The starting design is a 63-residue helical minibinder that rests its first and third helices against its target, a DUF2507 domain-containing protein.

Target sequence: MSNNNTVFPISQLTDLQSSGAGYDILRYLGLPELLGAESNTLLYFLGRNLARKFEFDSLEDIAHLFEQLGWGYLEIIKEKKETITFQLMSDALVQRLKAPIDTEFRLEAGFLAEAFQRIDNSDCECTEEINRKLFLVQFTIHRV

Starting design: SSDRELLGAFERAFARFKSMGVDPTYIDAKLAEVQSIVANGEPEAEEKMADILFEVLAYIASQ

The predicted pose of the binder on its target:
């Protein structure tokens, strides 16, 4: 049987580190170039699938995982009945937005949508907005 | 349906992989798996399709 539905404990991530621009080049330049015109659609889809490989029970777990994956510091800034808005910030994110590459956050949006959906027990989608003046990203979860 | 829209994205991306020199026999086989999942209305179709895409990307990276 070839079931690949592997769940990773967060503690296994602490030893997975790299330095330099390698991750950023592969994530923000290499992977989108490989996927081509469909990259925004497929990265969101891949993000949802990646989230299914982890266990988390709370928003704190999700935020911790964002830090462990090198994506940044995630926090809630607004809660409404049909939407929840998160803000993502870090020194690395600032540098990514200043770099001469087309930075997008489709993978992270898909991951967050799936992770939050599992905690909330409702169908969720996520949209994102890059604030290039403040060098941050806002993710809005939409309950559908 | 969202599965049909997603299948279109897979077909266009896999065609791109072949144009970039990835083995067309391998790509065609994996695309057929994706097409079968959608055609049969398999449960957890999106998860299965994502696993196939990840497998293809890992294959490309290993070449």
């Amino acid at each position: 049987m070839s079931n690949n539905n592997t769940v990773f404990p967060i503690s296994q991530l602490t030893d997975l580190q790299s330095s330099g621009a390698g991750y950023d080049i592969l994530r923000y330049l290499g992977l989108p170039e490989l996927l081509g015109a469909e990259s925004n659609t497929l990265l969101y889809f891949l993000g949802r699938n990646l989230a299914r490989k982890f266990e988390f029970d709370s928003l704190e777990d999700i935020a911790h995982l964002f830090e462990q994956l090198g994506w940044g510091y995630l926090e809630i800034i607004k809660e409404k009945k049909e939407t929840i808005t998160f803000q993502l910030m870090s020194d690395a994110l600032v540098q990514r937005l200043k770099a001469p590459i087309d930075t997008e956050f489709r993978l992270e949006a898909g991951f967050l949508a799936e992770a939050f959906q599992r905690i909330d027990n409702s169908d969720c989608e996520c949209t994102e907005e890059i604030n290039r003046k403040l060098f941050l990203v806002q993710f809005t979860i939409h309950r559908v | 349906s969202s599965d049909r829209e997603l299948l279109g994205a897979f077909e266009r991306a896999f065609a791109r992989f072949k144009s970039m020199g990835v083995d067309p026999t391998y790509i065609d086989a994996k695309l057929a798996e994706v097409q079968s999942i959608v055609a049969n209305g398999e449960p957890e179709a999106e998860e299965k399709m994502a696993d196939i895409l990840f497998e293809v990307l890992a294959y490309i990276a290993s070449q």

The binder's Leu6, Phe10, Leu53 and Leu57 cover a hydrophobic patch formed by the target's Leu34, Leu35, Leu42, Phe45 and Leu46, with polar contacts around it. None of these binders has been made or assayed, so all structures and outcomes are computed. Each round mutates the reference, meaning the best design so far, and is compared with it.

## Round 1

The binder's Asp51, on helix 3, grazes the target's Asn49 and Lys53. With asparagine in place of Asp51, would the binder lose grip?

Prediction: No, its grip stays about the same. Asn51 brushes the target's Ser2, Asn4 and Lys53, and the negative charge seems dispensable in this design.

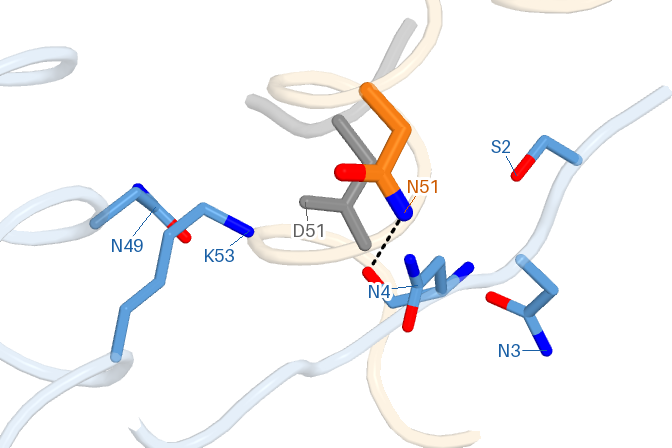
Asparagine (orange) in place of Asp51 (gray), with target residues in blue, including Ser2, Asn4, Asn49 and Lys53. Each close-up shows one of several predicted models, with close polar atoms joined by dashes; a bond that most other predictions lack is treated as absent in the text.

## Round 2

On helix 1, the binder's Ala9 sits against the target's Glu38 and Thr41. Does glutamine in place of Ala9 improve binding?

Prediction: No, it makes binding worse. No reliable bound structure emerges, but glutamine may be too long for this snug spot.

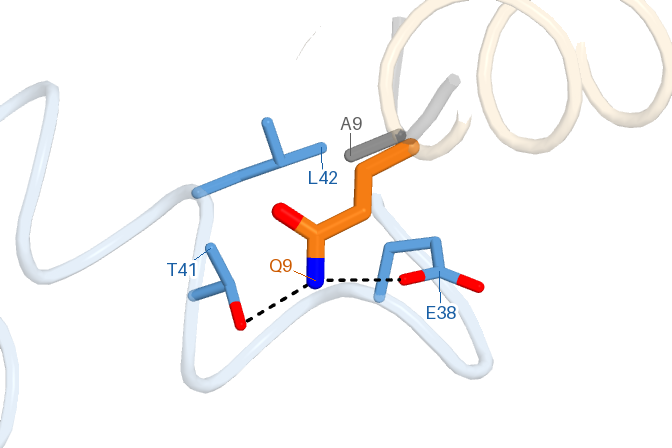
Glutamine in place of Ala9, with the target's Glu38, Thr41 and Leu42.

## Round 3

Leu53, on the binder's third helix, meets the target's Leu42 and Leu46. Could tryptophan in place of Leu53 cost some grip?

Prediction: Yes, the grip loosens. The new contacts are uncertain, though a broad ring plausibly fits less well against the two leucines.

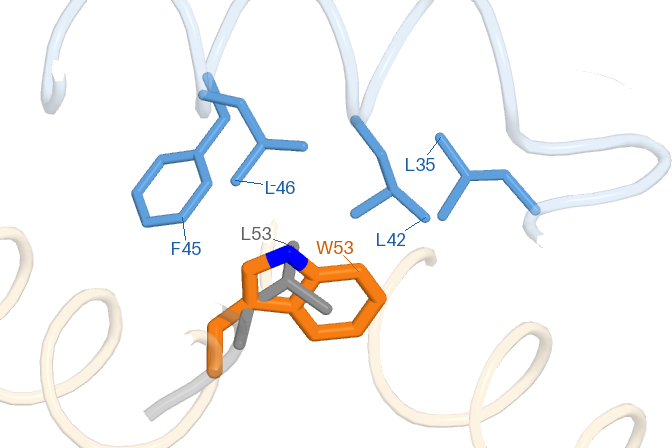
Tryptophan in place of Leu53, with the target's Leu35, Leu42, Phe45 and Leu46.

## Round 4

The binder's Arg12, on helix 1, forms a salt bridge with the target's Glu38. What would you anticipate from tyrosine in place of Arg12?

Prediction: Essentially no change in binding. Tyr12 lies against the target's Gly36, Ala37 and Glu38, and this loop packing may offset the lost salt bridge.

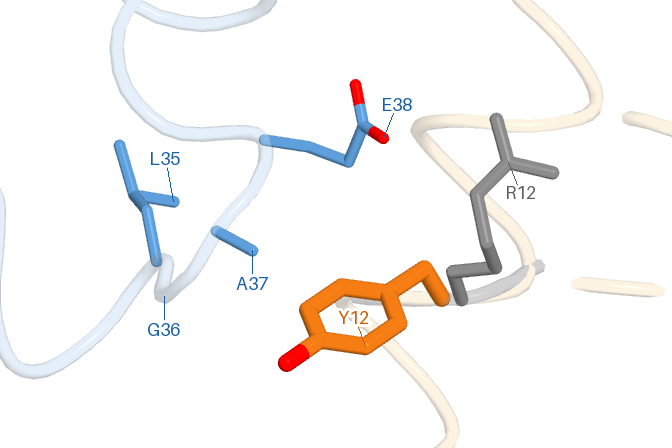
Tyrosine in place of Arg12, with the target's Gly36, Ala37 and Glu38.

## Round 5

The binder's Glu47, on helix 3, leans on the target's Arg52. Would a variant with methionine in place of Glu47 lose grip?

Prediction: No, it holds about equally well. Met47 touches the target's Arg48, Asn49 and Arg52. The binder's Glu44 gains a salt bridge to that Arg52, and its Phe54 meets Asn49, yet the extra contacts bring no clear benefit.

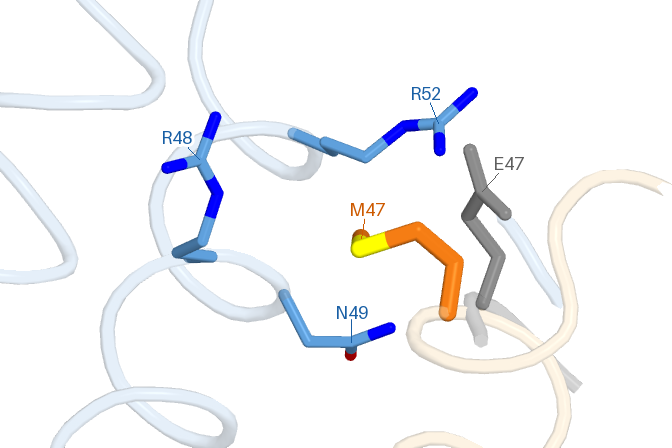
Methionine in place of Glu47, with the target's Arg48, Asn49 and Arg52.

## Round 6

Ala50, on the binder's third helix, nestles against the target's Phe45 and Asn49. Does phenylalanine in place of Ala50 improve binding?

Prediction: No, binding worsens. The binder cannot be placed with confidence, perhaps because the ring overfills the space between the helices.

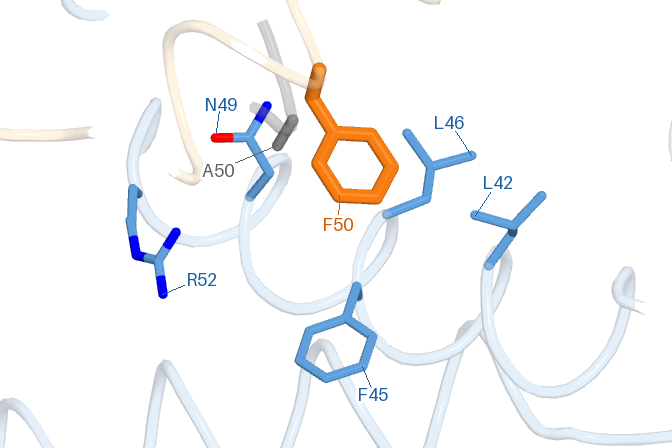
Phenylalanine in place of Ala50, with target residues including Phe45, Leu46 and Asn49.

## Round 7

The binder's Leu6, on helix 1, touches the target's Phe45, while its Leu53 meets the target's Leu42 and Leu46. Could phenylalanine in place of Leu6, together with tyrosine in place of Leu53, cost some grip?

Prediction: Yes, the grip loosens, and the bound arrangement is unclear. An aromatic residue at position 53 may again fit poorly, but either mutation could be responsible.

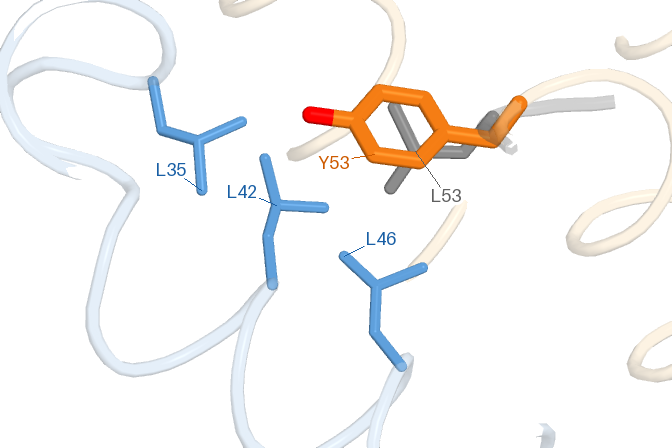
Tyrosine in place of Leu53, with the target's Leu35, Leu42 and Leu46.

## Round 8

From helix 1, the binder's Arg16 hydrogen-bonds to the target's backbone at Glu33 and Leu34 and rests on its Gly36. What would you expect from lysine in place of Arg16?

Prediction: Essentially unchanged binding. Lys16 keeps these contacts, suggesting that another long, positive hydrogen-bond donor can serve.

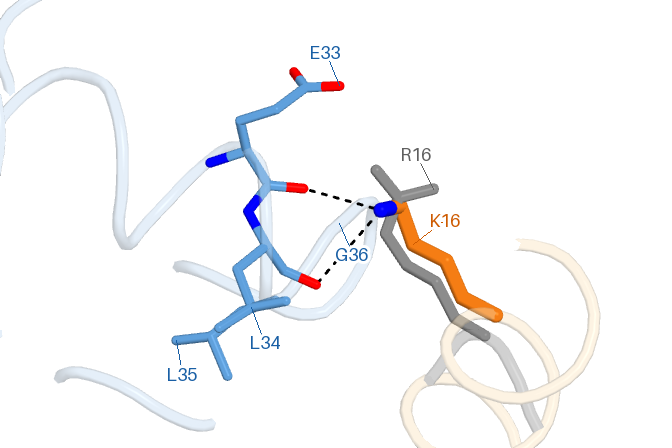
Lysine in place of Arg16, with the target's Glu33, Leu34 and Gly36.

## Round 9

The binder's Arg12 pairs with the target's Glu38, and its Arg16 holds the target's backbone. With tyrosine in place of Arg12 and valine in place of Arg16, would it lose grip?

Prediction: Yes, its grip would loosen, with no dependable structure to inspect. Tyr12 alone is neutral, so suspicion falls on Val16, whose side chain cannot donate hydrogen bonds, or on losing both arginines together.

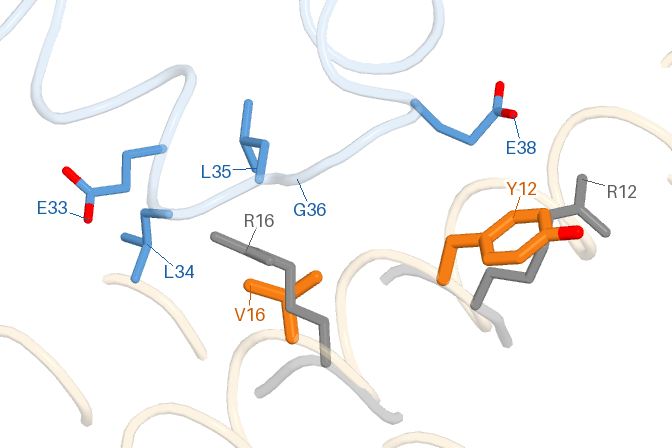
Tyrosine in place of Arg12 and valine in place of Arg16, with the target's Glu33, Leu34, Gly36 and Glu38.

## Round 10

Met20, on the binder's first helix, only just reaches the target's Leu34. Does tryptophan in place of Met20 improve binding?

Prediction: No, it weakens binding. The modelled complex is uncertain, and the faint original contact does not explain the loss.

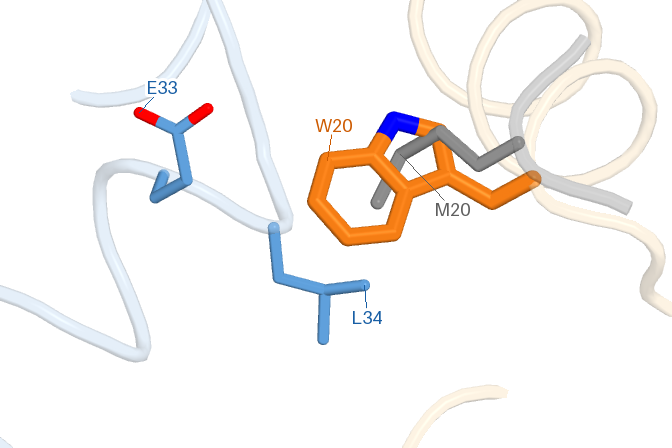
Tryptophan in place of Met20, with the target's Glu33 and Leu34.

## Round 11

The binder's Ala15, on helix 1, has no lasting contact with the target. Could glutamate in place of Ala15 cost some grip?

Prediction: No, the grip stays much as before. Glu15 also stays clear of the target, which probably explains why.

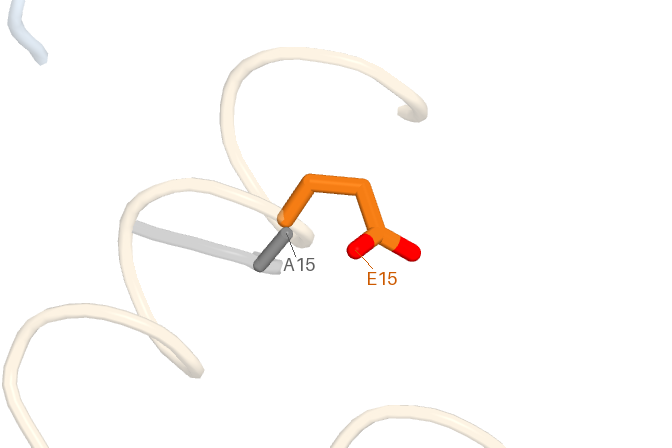
Glutamate in place of Ala15, with no target residue near enough to draw.

## Round 12

The reference is still the starting design, with Ala50 against the target's Phe45 and Asn49. What would you anticipate from threonine in place of Ala50?

Prediction: Improved binding, and this variant becomes the reference. Thr50 keeps both contacts and hydrogen-bonds to Asn49. The binder's Phe54 also reaches Asn49, while its Phe10 leaves Phe45. Threonine seems small enough to fit where phenylalanine struggles, while offering a useful hydroxyl.

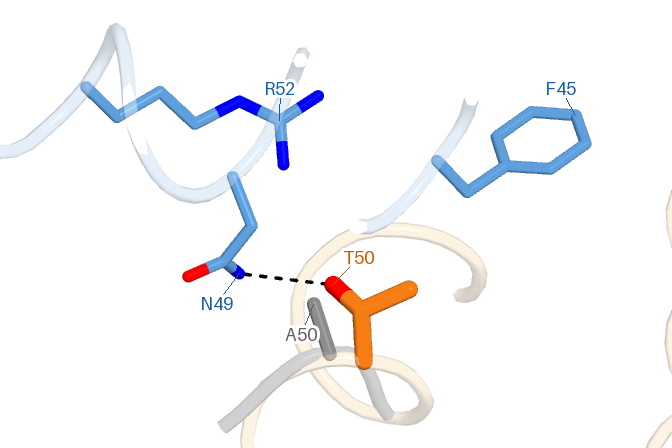
Threonine in place of Ala50, with the target's Phe45, Asn49 and Arg52.

## Round 13

The binder's Arg16 now adds a salt bridge with the target's Glu33 to its earlier contacts, and Ile60, on helix 3, touches the target's Leu34. With histidine in place of Arg16 and phenylalanine in place of Ile60, would the binder lose grip?

Prediction: Yes, its grip would loosen. His16 keeps the backbone bonds and Gly36 contact but lacks the salt bridge. Phe60 still meets Leu34, whereas the binder's Phe17 no longer does. Either loss could matter.

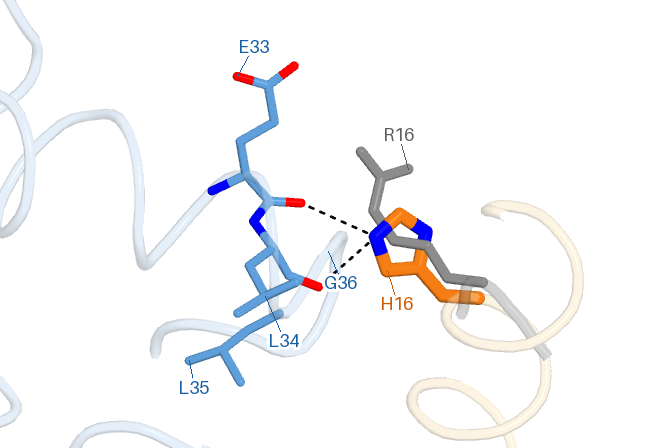
Histidine in place of Arg16, with the target's Glu33, Leu34 and Gly36.

## Round 14

On helix 3, the binder's Asp51 now hydrogen-bonds to the target's Asn49, and Phe54 lies against the target's Leu46 and Asn49. Does histidine in place of Asp51, with tyrosine in place of Phe54, improve binding?

Prediction: No, it makes binding far worse. No trustworthy structure results. The pair may disrupt the contacts around Asn49, but their effects cannot be separated.

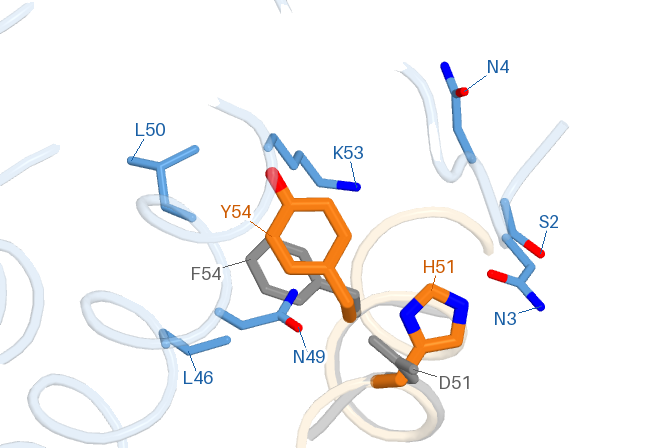
Histidine in place of Asp51 and tyrosine in place of Phe54, with target residues including Leu46, Asn49 and Lys53.

## Round 15

The reference retains Phe54 against the target's Leu46 and Asn49. Could glutamate in place of Phe54 cost some grip?

Prediction: No, the grip tightens greatly, and Glu54 joins Thr50 in the reference. It touches and hydrogen-bonds to the target's Asn49 and forms a salt bridge with its Lys53. A carboxylate apparently suits this polar, positive edge much better than a nonpolar ring.

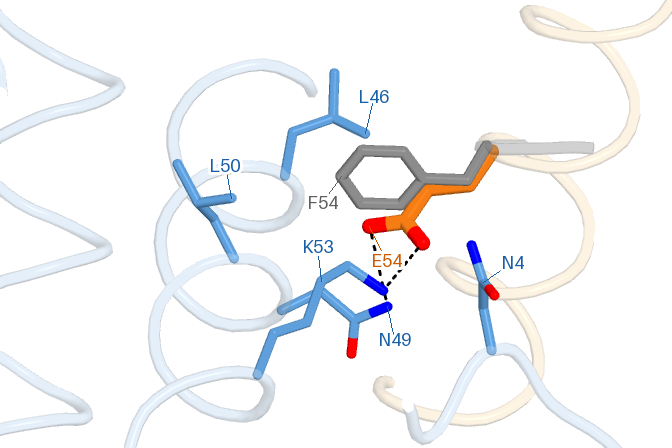
Glutamate in place of Phe54, with target residues including Leu46, Asn49 and Lys53.

## Round 16

The binder's Asp51 still hydrogen-bonds to the target's Asn49. What would you expect from tyrosine in place of Asp51?

Prediction: A decline in binding. Tyr51 merely skims Asn49, and the missing hydrogen bond is a likely cause. The neutral asparagine mutation belongs to a design that had no such bond to lose.

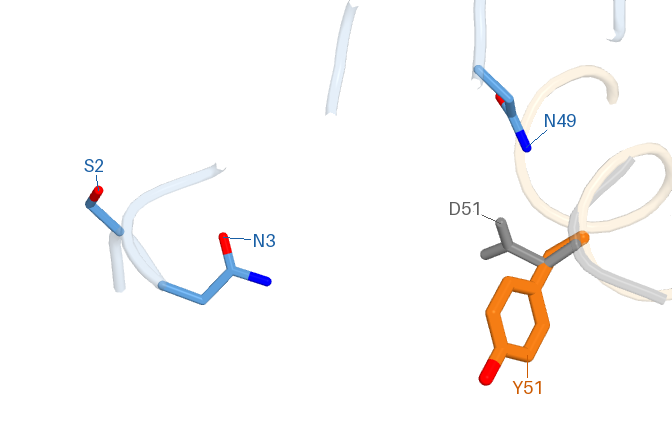
Tyrosine in place of Asp51, with the target's Ser2, Asn3 and Asn49.

## Round 17

On helix 1, the binder's Ser2 makes no stable target contact, and its Phe10 rests on the target's Leu42. With arginine in place of Ser2 and methionine in place of Phe10, would the binder lose grip?

Prediction: No, its grip would tighten, and both mutations enter the reference. Arg2 meets the target's Phe45 and forms a salt bridge with its Glu125, despite approaching its positive Arg48. Met10 only brushes Leu42. The binder's Glu5 and Ala9 gain contact with the target's Thr41, and Ala9 with Leu42, while Met20 leaves the target's Leu34. The salt bridge may drive the gain, but neither mutation is tried alone.

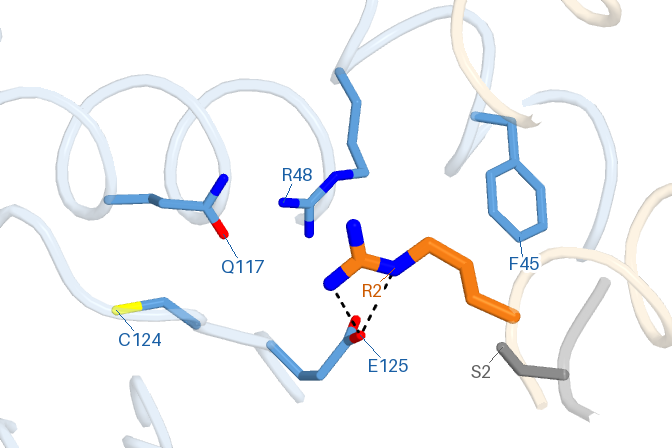
Arginine in place of Ser2, with the old binder overlaid on the new pose and target residues including Phe45, Arg48 and Glu125.

## Round 18

Thr25, on the binder's second helix, has no persistent target contact. Does glutamate in place of Thr25 improve binding?

Prediction: No, it is roughly neutral, presumably because Glu25 finds no partner either. The reference stands.

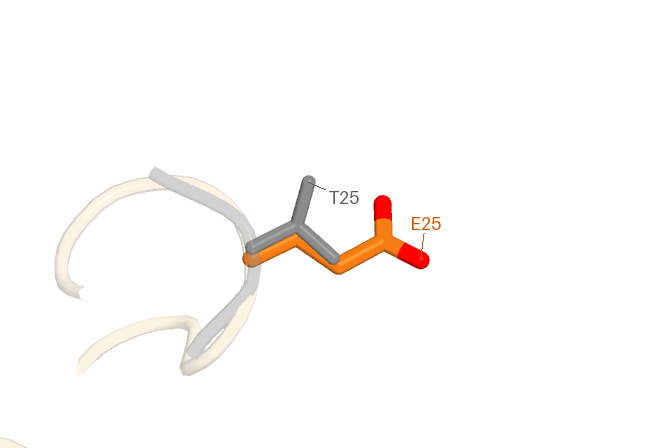
Glutamate in place of Thr25, with no target residue close enough to show.

## What the target wants

The best design overall carries Arg2, Met10, Thr50 and Glu54, and is predicted to bind far better than the start, with a confidently modelled interface.

Final design: SRDRELLGAMERAFARFKSMGVDPTYIDAKLAEVQSIVANGEPEAEEKMTDILEEVLAYIASQ

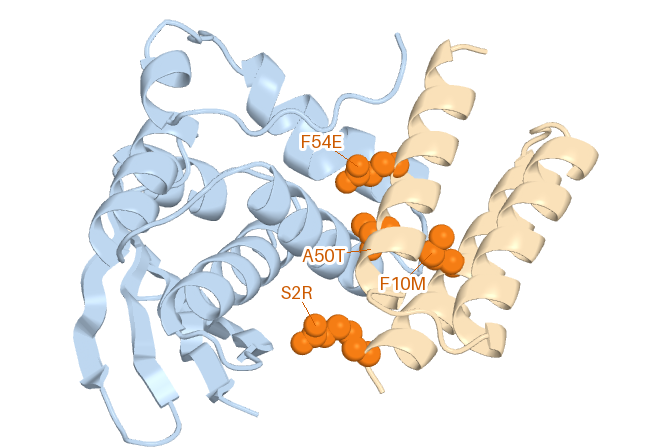
The final complex, with the target pale blue, the binder pale orange and side chains that differ from the start as orange spheres.

The predictions favor a hydrophobic center, with binder leucines 6, 53 and 57 covering the target's Phe45 and neighboring leucines. Compact residues suit the close approaches: alanine at position 9 and threonine at 50. In the final model, Thr50 rests on the target's Leu46 and Asn49 without its earlier hydrogen bond.

Around that center, they favor polar partners. Glutamate at binder position 54 gives the largest predicted gain, engaging the target's Asn49 and Lys53, while Asp51 also bonds to Asn49. The binder's Glu46 pairs with the target's Arg48 and Arg52. Position 16 suits arginine or lysine reaching the target's backbone, and position 12 accepts arginine or tyrosine. Arg2, favored together with Met10, extends the interface to the target's Glu125.

The predictions discourage glutamine at binder position 9, the bulky aromatics tried at 20, 50, 51 and 53, and, less certainly, shorter side chains at 16. Adding glutamate away from the interface, at 15 or 25, is expected to change little.